# Designing a minibinder against a Streptomyces SsgA family regulator

The target is a Streptomyces protein of the SsgA family, which regulates sporulation and cell division. The site is a stretch of β-strands and adjoining loops, where exposed hydrophobic side chains lie among charged ones.

Target sequence: MQLAIEDRARAHLITDAPQNRSVPVALRYDPSVDPLAVRLVIPPDVSPSSNETEWVFARSLLEKGLSRPAATESGDVRVWPCGRVQAVLELHSPQGVAVMQFDSAALLRFLHHTHESETTPTH

Starting binder, a helical design of 93 residues: DEELSEEEEEEFFEAQGASIRESYAELLRQIIEKFQEVYEEGGEEEGYREVLREYKDEIKKLPKSMRNMFKRLLALYFDDEEEFFELFDEFIQ

Predicted starting complex, target first:
Amino acid sequence: MQLAIEDRARAHLITDAPQNRSVPVALRYDPSVDPLAVRLVIPPDVSPSSNETEWVFARSLLEKGLSRPAATESGDVRVWPCGRVQAVLELHSPQGVAVMQFDSAALLRFLHHTHESETTPTH
Amino acid sequence: DEELSEEEEEEFFEAQGASIRESYAELLRQIIEKFQEVYEEGGEEEGYREVLREYKDEIKKLPKSMRNMFKRLLALYFDDEEEFFELFDEFIQ
């Protein structure tokens, strides 16, 4: 009944380099595994922890973070708005923080798809 | 040496192009939250100036590359980013 969703997006990795680095990411939602969670899949060389290329957090955190700063209880994932049309995700590890900038529209499209996947057509 | 563990030193060398120190990320988030408040209240230039003034000393302590990164991200609040770059540089130099 519910369908797994994967959207692809581009994020800009915010570093101390002169140019932001554009990286491909995947946003996943699988309600058969956890209907309350989403997953961000990033390239291993971008992850602040070499052992974690998939970051799991509440879908509601992403929804809140597009309007006001929000974080997981552990603080390992934070989301906050930046300007009119951008949002930032922070991925924290003991080694450092990956700061990734997204178009808010890409995150909103993903969230919309996850809600569509929950709506079963009824007649 | 004593400031960083062996693991932290190795990770810094391997991942410096991919991530930033937590203290830099925390400072950036604090400033952006205040910029966002100014933007939501109407985006008056003096409001942004007040935030830069509040964080001036902390920003000046950052490495040059990190100050440039902060400047680029904060410029997202302005239609004319060159005007903001001049403002930022006058405050921080």

All structures are computed, and each change in binding is a prediction model's judgement of the interface, not a measurement. Every step alters the template, meaning the best design so far, and the substitutions named are always in the binder.

## Leucine in place of Ser19

The predicted consequence of leucine here is stronger binding. The loop serine touches the target's Gly96 and Val97; leucine keeps these and reaches Pro48, Gln95 and Ala98, probably covering more nonpolar surface. This becomes the template.

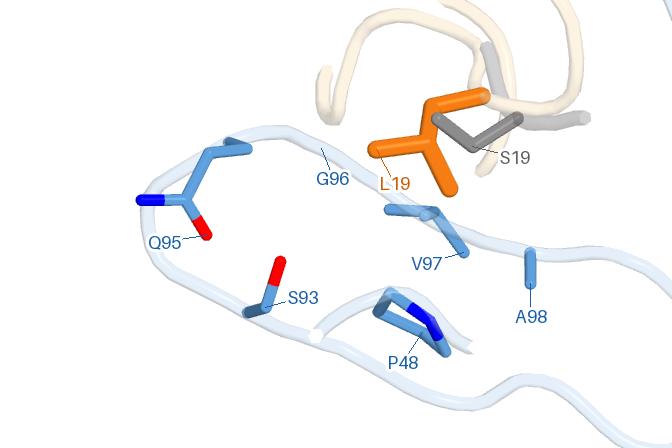
Leucine in place of Ser19 near target Pro48 and Gln95 to Ala98, with the old side chain gray, the new orange and target residues blue. In every panel, a dashed line is a polar contact in that particular model; the text follows the consensus of the predictions, so the two can differ.

## Valine in place of Ile20, aspartate of Glu22, valine of Leu73 and asparagine of Tyr77

This variant is predicted to bind far less avidly than the template, and cannot be placed reliably. In the template, Ile20 pairs its backbone with target Val97, Glu22 hydrogen-bonds to target His92, and Leu73 and Tyr77 meet target Ile14 and Cys82 respectively. Every replacement is smaller and may fall short, but none can be blamed alone.

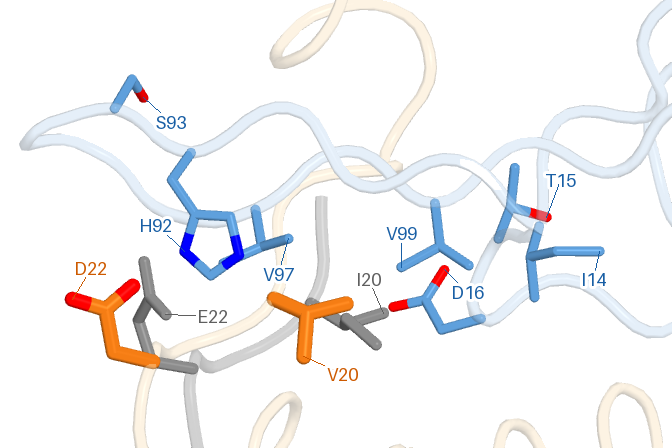
Valine in place of Ile20 and aspartate in place of Glu22, near target His92, Val97 and Val99.

## Lysine in place of Glu2

In terms of predicted binding, lysine is neither a gain nor a loss. Neither side chain at the binder's N-terminus keeps in touch with the target, and the template stays.

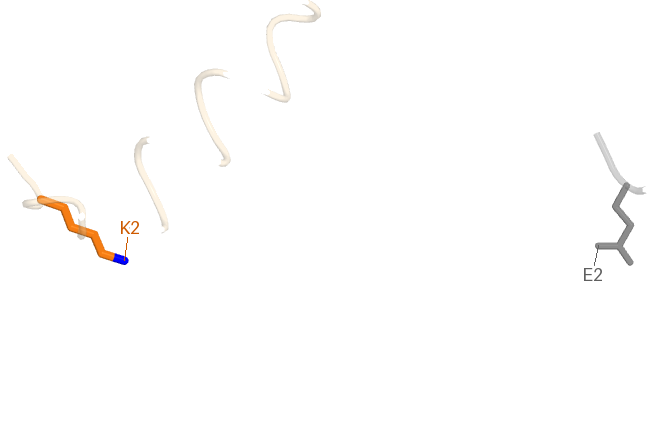
Lysine in place of Glu2, with the old binder superposed on the new pose and no target residue close enough to draw.

## Tyrosine in place of Phe13, tyrosine of Leu28, lysine of Gln36 and asparagine of Leu73

The computed consequence is much weaker binding, with no dependable pose. The original residues touch the target's Asp16, Trp80, Pro81 and Ile14, in that order. Adding polarity at these contacts may be costly, though the effects cannot be separated. The template stands.

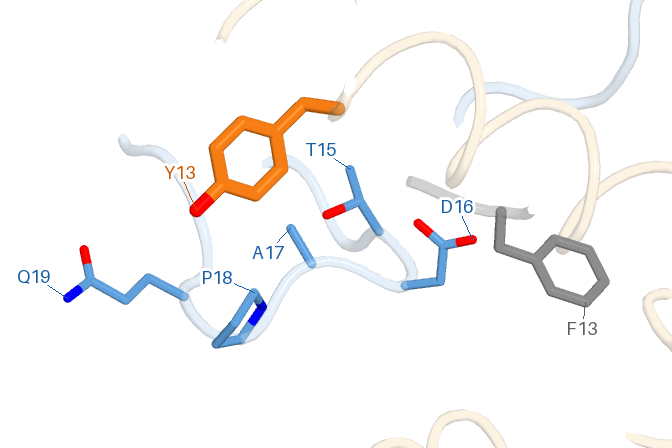
Tyrosine in place of Phe13, superposed on the earlier pose near target Thr15 to Gln19.

## Arginine in place of Glu22, lysine of Glu40 and alanine of Ser65

This variant is expected to bind about as well as the template and is not kept. Arg22 trades a hydrogen bond to target His92 for one to the backbone of target Ser93, perhaps an even exchange. Position 40 still only grazes target Ser67, and position 65 still meets target Asp16.

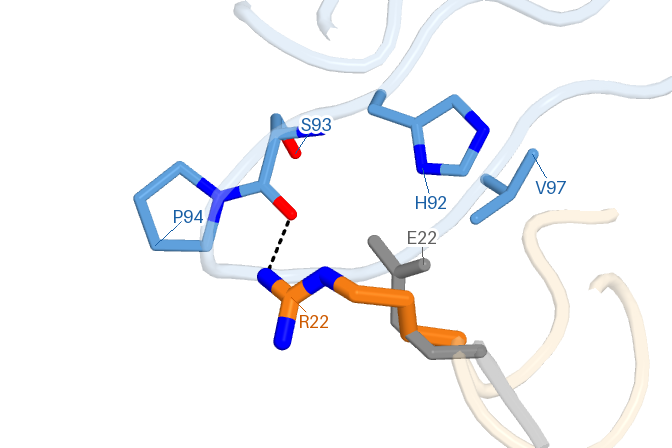
Arginine in place of Glu22, near target His92, Ser93 and Val97.

## Lysine in place of Glu14

For modelled binding, this charge reversal in the first helix makes no real difference. Neither residue makes a lasting contact with the target, and the template is unchanged.

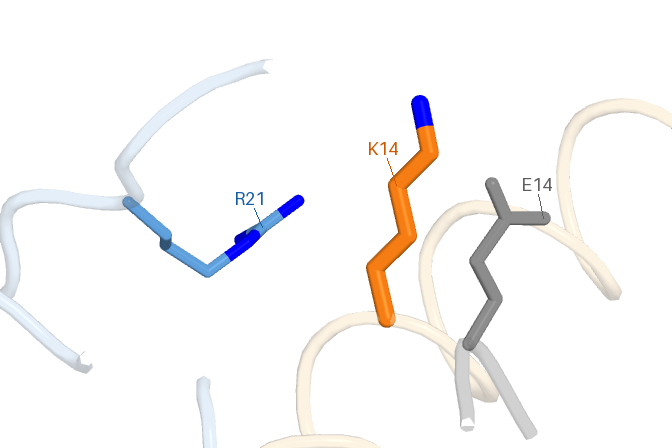
Lysine in place of Glu14 near target Arg21, with the old binder superposed on the new pose.

## Lysine in place of Tyr77

The predicted consequence is weaker binding, and the pose becomes uncertain. Tyrosine, in the fourth helix, lies against target Cys82 and Gly83 and hydrogen-bonds to the glycine's backbone. A flexible, charged chain presumably replaces that ring and hydroxyl poorly, so tyrosine stays.

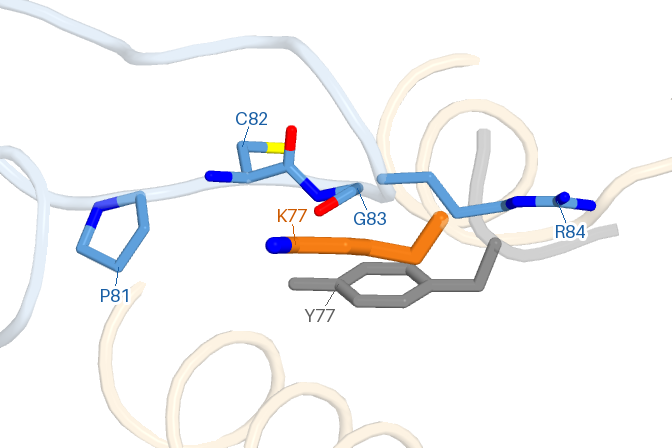
Lysine in place of Tyr77, superposed on the earlier pose near target Cys82, Gly83 and Arg84.

## Isoleucine in place of Glu14, histidine of Leu19 and glutamine of Glu22

This variant is predicted to bind less avidly and is dropped. Ile14 finds no partner, His19 loses target Gln95, and Gln22 switches from target His92 to the Ser93 backbone. Binder Glu26 gains a salt bridge to target Arg78 as binder Arg29 loses touch with it. A more polar position 19 may contribute, but is not tested alone.

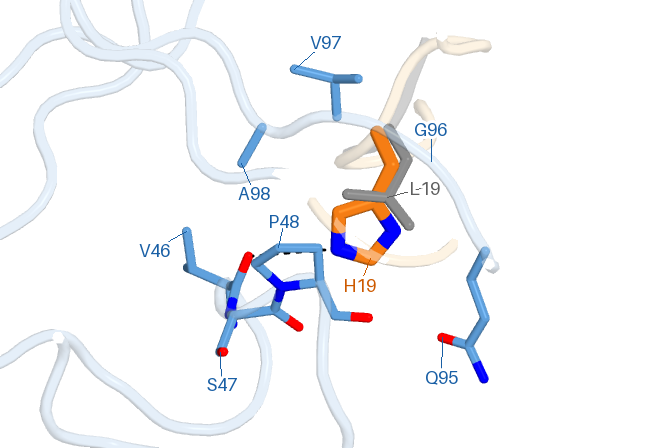
Histidine in place of Leu19, near target Pro48 and Gln95 to Ala98.

## Arginine in place of Glu3, glutamine of Glu6, phenylalanine of Glu9 and leucine of Met66

In predicted binding, this set improves on the template and replaces it. The three glutamates of the first helix had no steady partners. Now the pose shifts: Phe9 settles among target Leu40, Ile42, Glu54, Trp55 and Leu91, Gln6 meets Trp55, and Arg3 brushes the surface. Leu66 adds target Thr15, and binder Phe12 reaches target Ile42 and Pro48. An aromatic ring on a largely hydrophobic patch is an attractive explanation, though the credit belongs to the set.

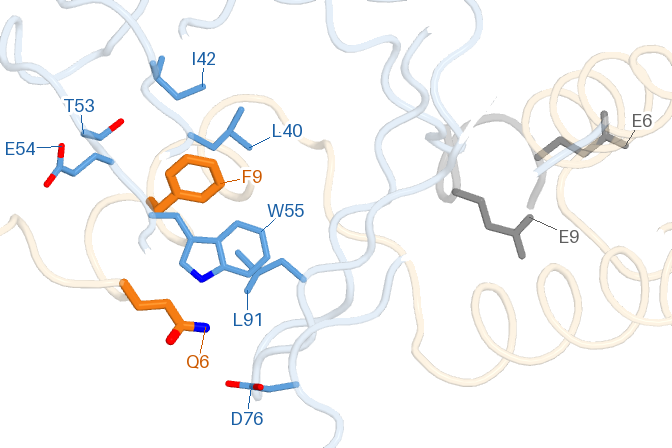
Phenylalanine in place of Glu9 and glutamine in place of Glu6 near target Leu40, Ile42, Trp55 and Leu91, with the old binder superposed on the new pose.

## Tryptophan in place of Pro63

The modelled consequence is weaker binding. The loop proline only grazes target Asp16, and tryptophan finds no stable contact. Elsewhere some contacts form and others lapse, including binder Leu28 with target Trp80. Proline may help shape the loop, and it is retained.

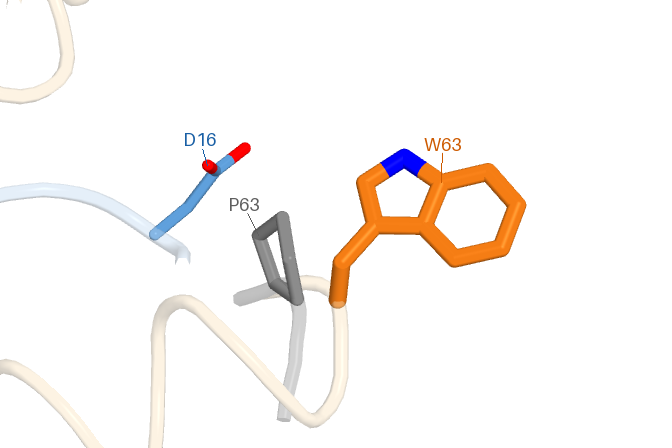
Tryptophan in place of Pro63, near target Asp16.

## Arginine in place of Phe13, glutamate of Arg29 and phenylalanine of Leu66

This variant is expected to bind less avidly and is set aside. Glu29 turns a like-charge encounter with target Arg78 into a salt bridge, but sits near target Glu90. Arg13 gives up phenylalanine's contacts with target Leu13, Ala98 and Met100, and Phe66 loses target Thr15. The pose moves, and binder Phe9 leaves target Leu40 and Ile42. The lost hydrophobic packing plausibly outweighs the new bridge.

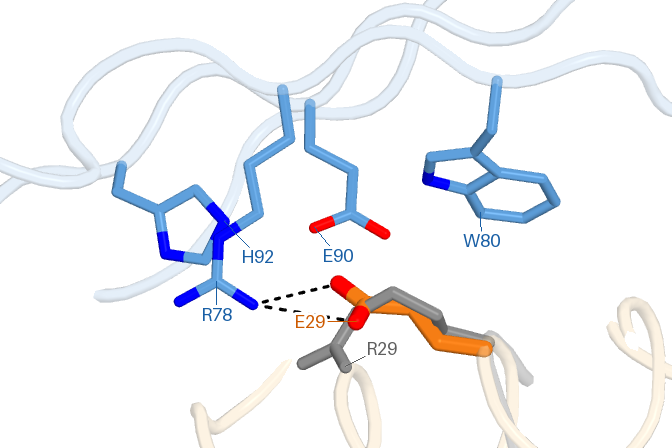
Glutamate in place of Arg29, near target Arg78, Trp80 and Glu90.

## Tryptophan in place of Asp79

In computed binding, tryptophan is level with the template and is not adopted. A salt bridge to target Arg84 gives way to ring packing against the same arginine, apparently a fair trade.

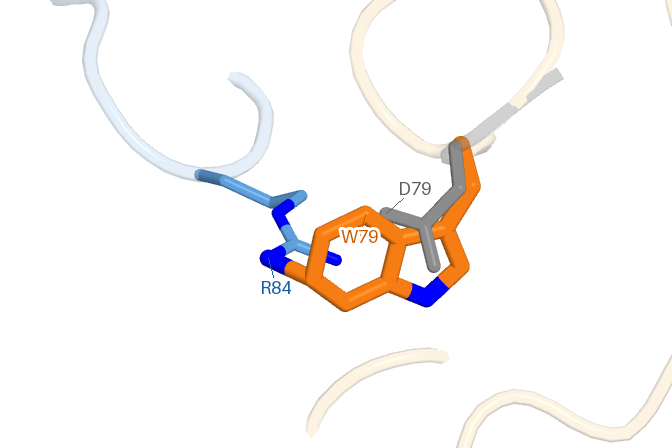
Tryptophan in place of Asp79, near target Arg84.

## Leucine in place of Met69

The predicted consequence is weaker binding, so methionine remains. Leucine keeps target Ile14 but exchanges Asn20 for Thr15, while binder Phe9 loses target Leu40 and binder Leu73 loses target Gln101. An unbranched chain may fit better, though with other contacts also forming, the cause is unclear.

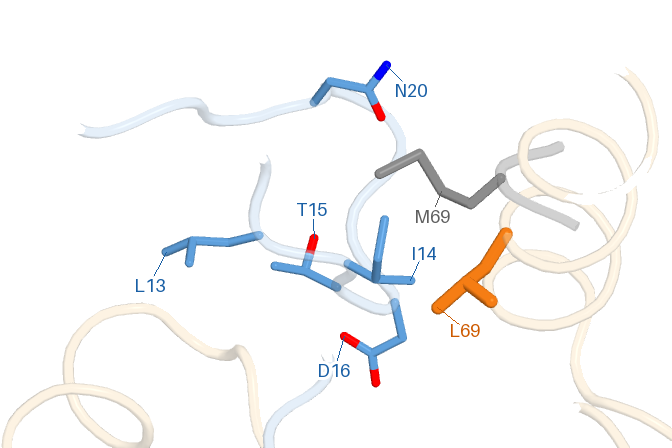
Leucine in place of Met69, near target Ile14, Thr15 and Asn20.

## Tyrosine in place of Ala18

The tyrosine variant is predicted to bind more avidly and becomes the template. Alanine only skims the target from its loop, whereas tyrosine rests against target Leu13, Arg21 and Val23. The broad ring probably suits both the aliphatic side chains and the arginine.

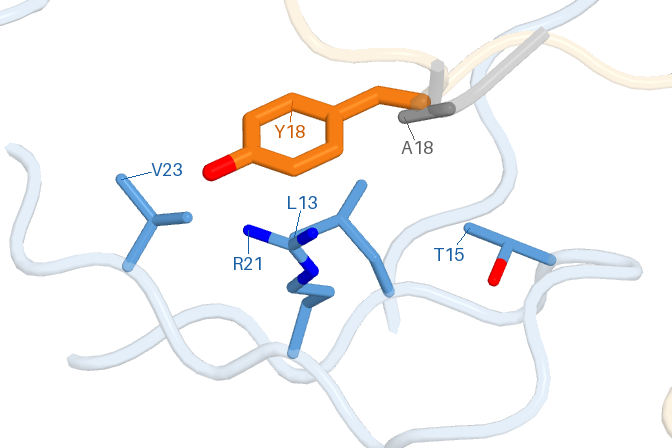
Tyrosine in place of Ala18, near target Leu13, Arg21 and Val23.

## Proline in place of Glu8, leucine of Tyr18, lysine of Leu76 and tryptophan of Tyr77

In predicted binding, this set is a step backward, and the template holds. Leu18 swaps target Val23 for Thr15, Lys76 still meets target Gln86, and Trp77 lacks the hydrogen bond to target Gly83. Pro8 still touches target Thr53 but may distort the first helix, where Ser5 loses its bond to the backbone of target Glu54. Any of these could contribute.

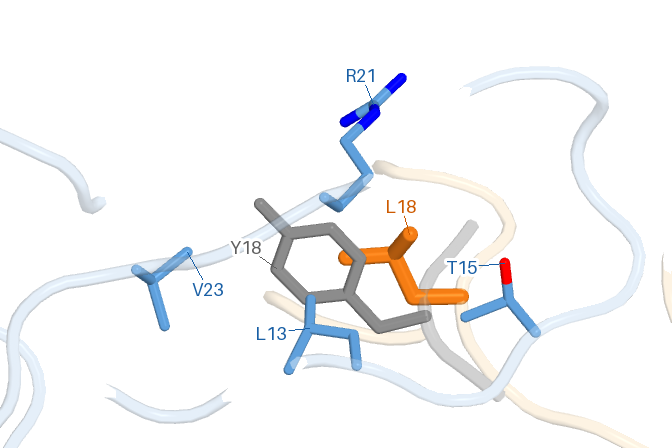
Leucine in place of Tyr18, near target Leu13, Thr15, Arg21 and Val23.

## Methionine in place of Glu10, lysine of Glu14 and valine of Ile32

The computed consequence is stronger binding, and all three are carried forward. Met10 keeps target Trp55 and Ser93 and adds Leu91. Position 14 still meets target Gln95, and position 32 target Trp80 and Cys82. Methionine's added hydrophobic contact may explain the gain, but is not isolated here.

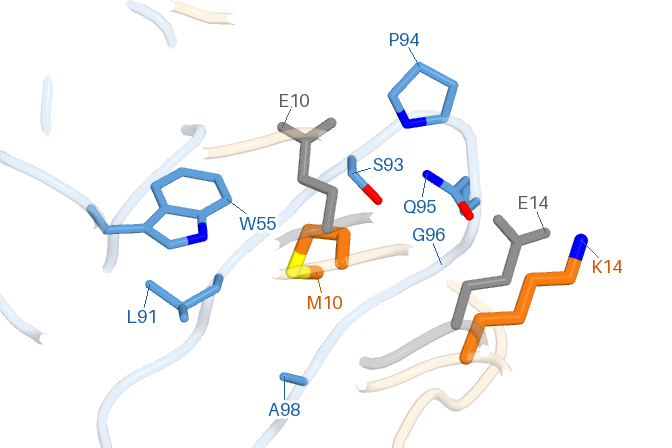
Methionine in place of Glu10 and lysine in place of Glu14, near target Trp55, Leu91, Ser93 and Gln95.

## Arginine in place of Met10

The arginine variant is expected to bind less avidly, so methionine stays. Contacts with target Trp55, Leu91 and Ser93 disappear with nothing steady replacing them, suggesting that this patch prefers a nonpolar chain.

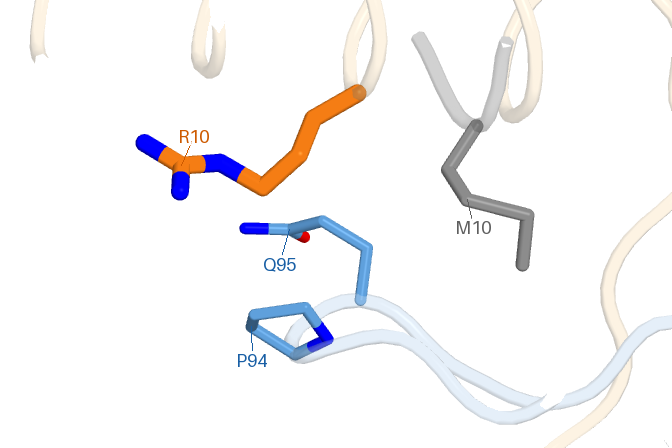
Arginine in place of Met10 near target Pro94 and Gln95, with the old binder superposed on the new pose.

## Lysine in place of Glu2

On this template too, lysine is neither a gain nor a loss in predicted binding. Glutamate has no steady partner and lysine merely brushes target Val56, so it is not kept.

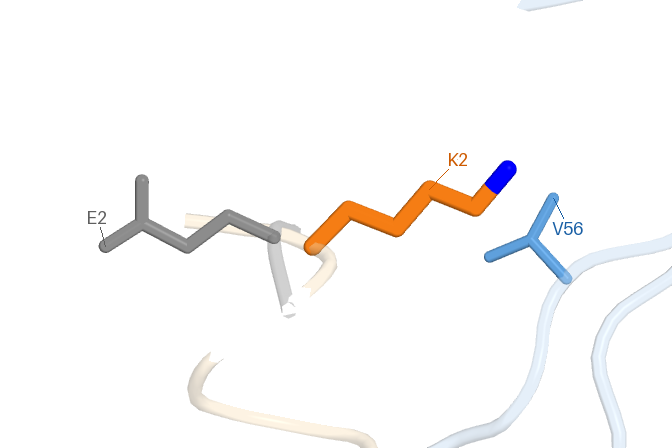
Lysine in place of Glu2, near target Val56.

## What the target wants from a binder

The best design is the template that gained Met10, Lys14 and Val32. It is predicted to bind far better than the starting binder, with a confidently modelled interface.

Final sequence: DERLSQEEFMEFFKAQGYLIRESYAELLRQIVEKFQEVYEEGGEEEGYREVLREYKDEIKKLPKSLRNMFKRLLALYFDDEEEFFELFDEFIQ

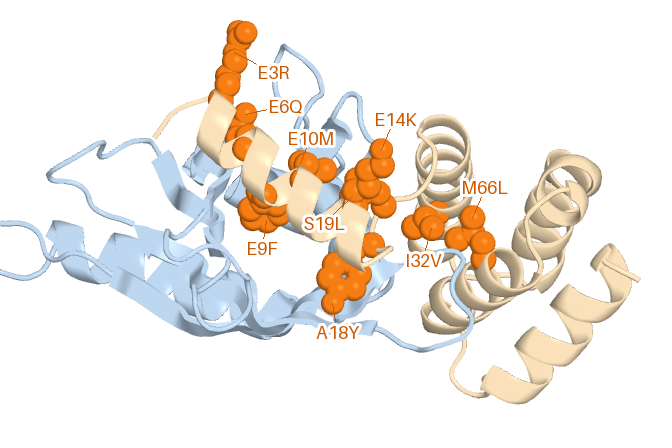
The final complex, with the target pale blue, the binder pale orange and side chains that differ from the start as orange spheres.

The predictions favor a hydrophobic face on the binder's first helix, with Phe9, Met10, Phe12 and Phe13 covering the target's Leu40, Ile42, Trp55, Leu91 and Met100. In the following loop, they favor tyrosine at 18 and leucine at 19, while Ile20 pairs its backbone with target Val97.

Further along, the favored design holds nonpolar Leu28 and Val32 against target Trp80, Leu66 and Met69 against target Ile14, and Leu73 and Tyr77 against target Cys82, with the tyrosine hydrogen-bonded to the Gly83 backbone. Several of these preferences rest only on grouped substitutions.

The predictions argue against arginine at binder position 10, tryptophan at 63, leucine at 69 and lysine at 77, and more tentatively against shrinking several interface residues or making them polar at once. Charge changes at peripheral positions such as 2 and 79 offer little; the computed gains come with broader nonpolar contact.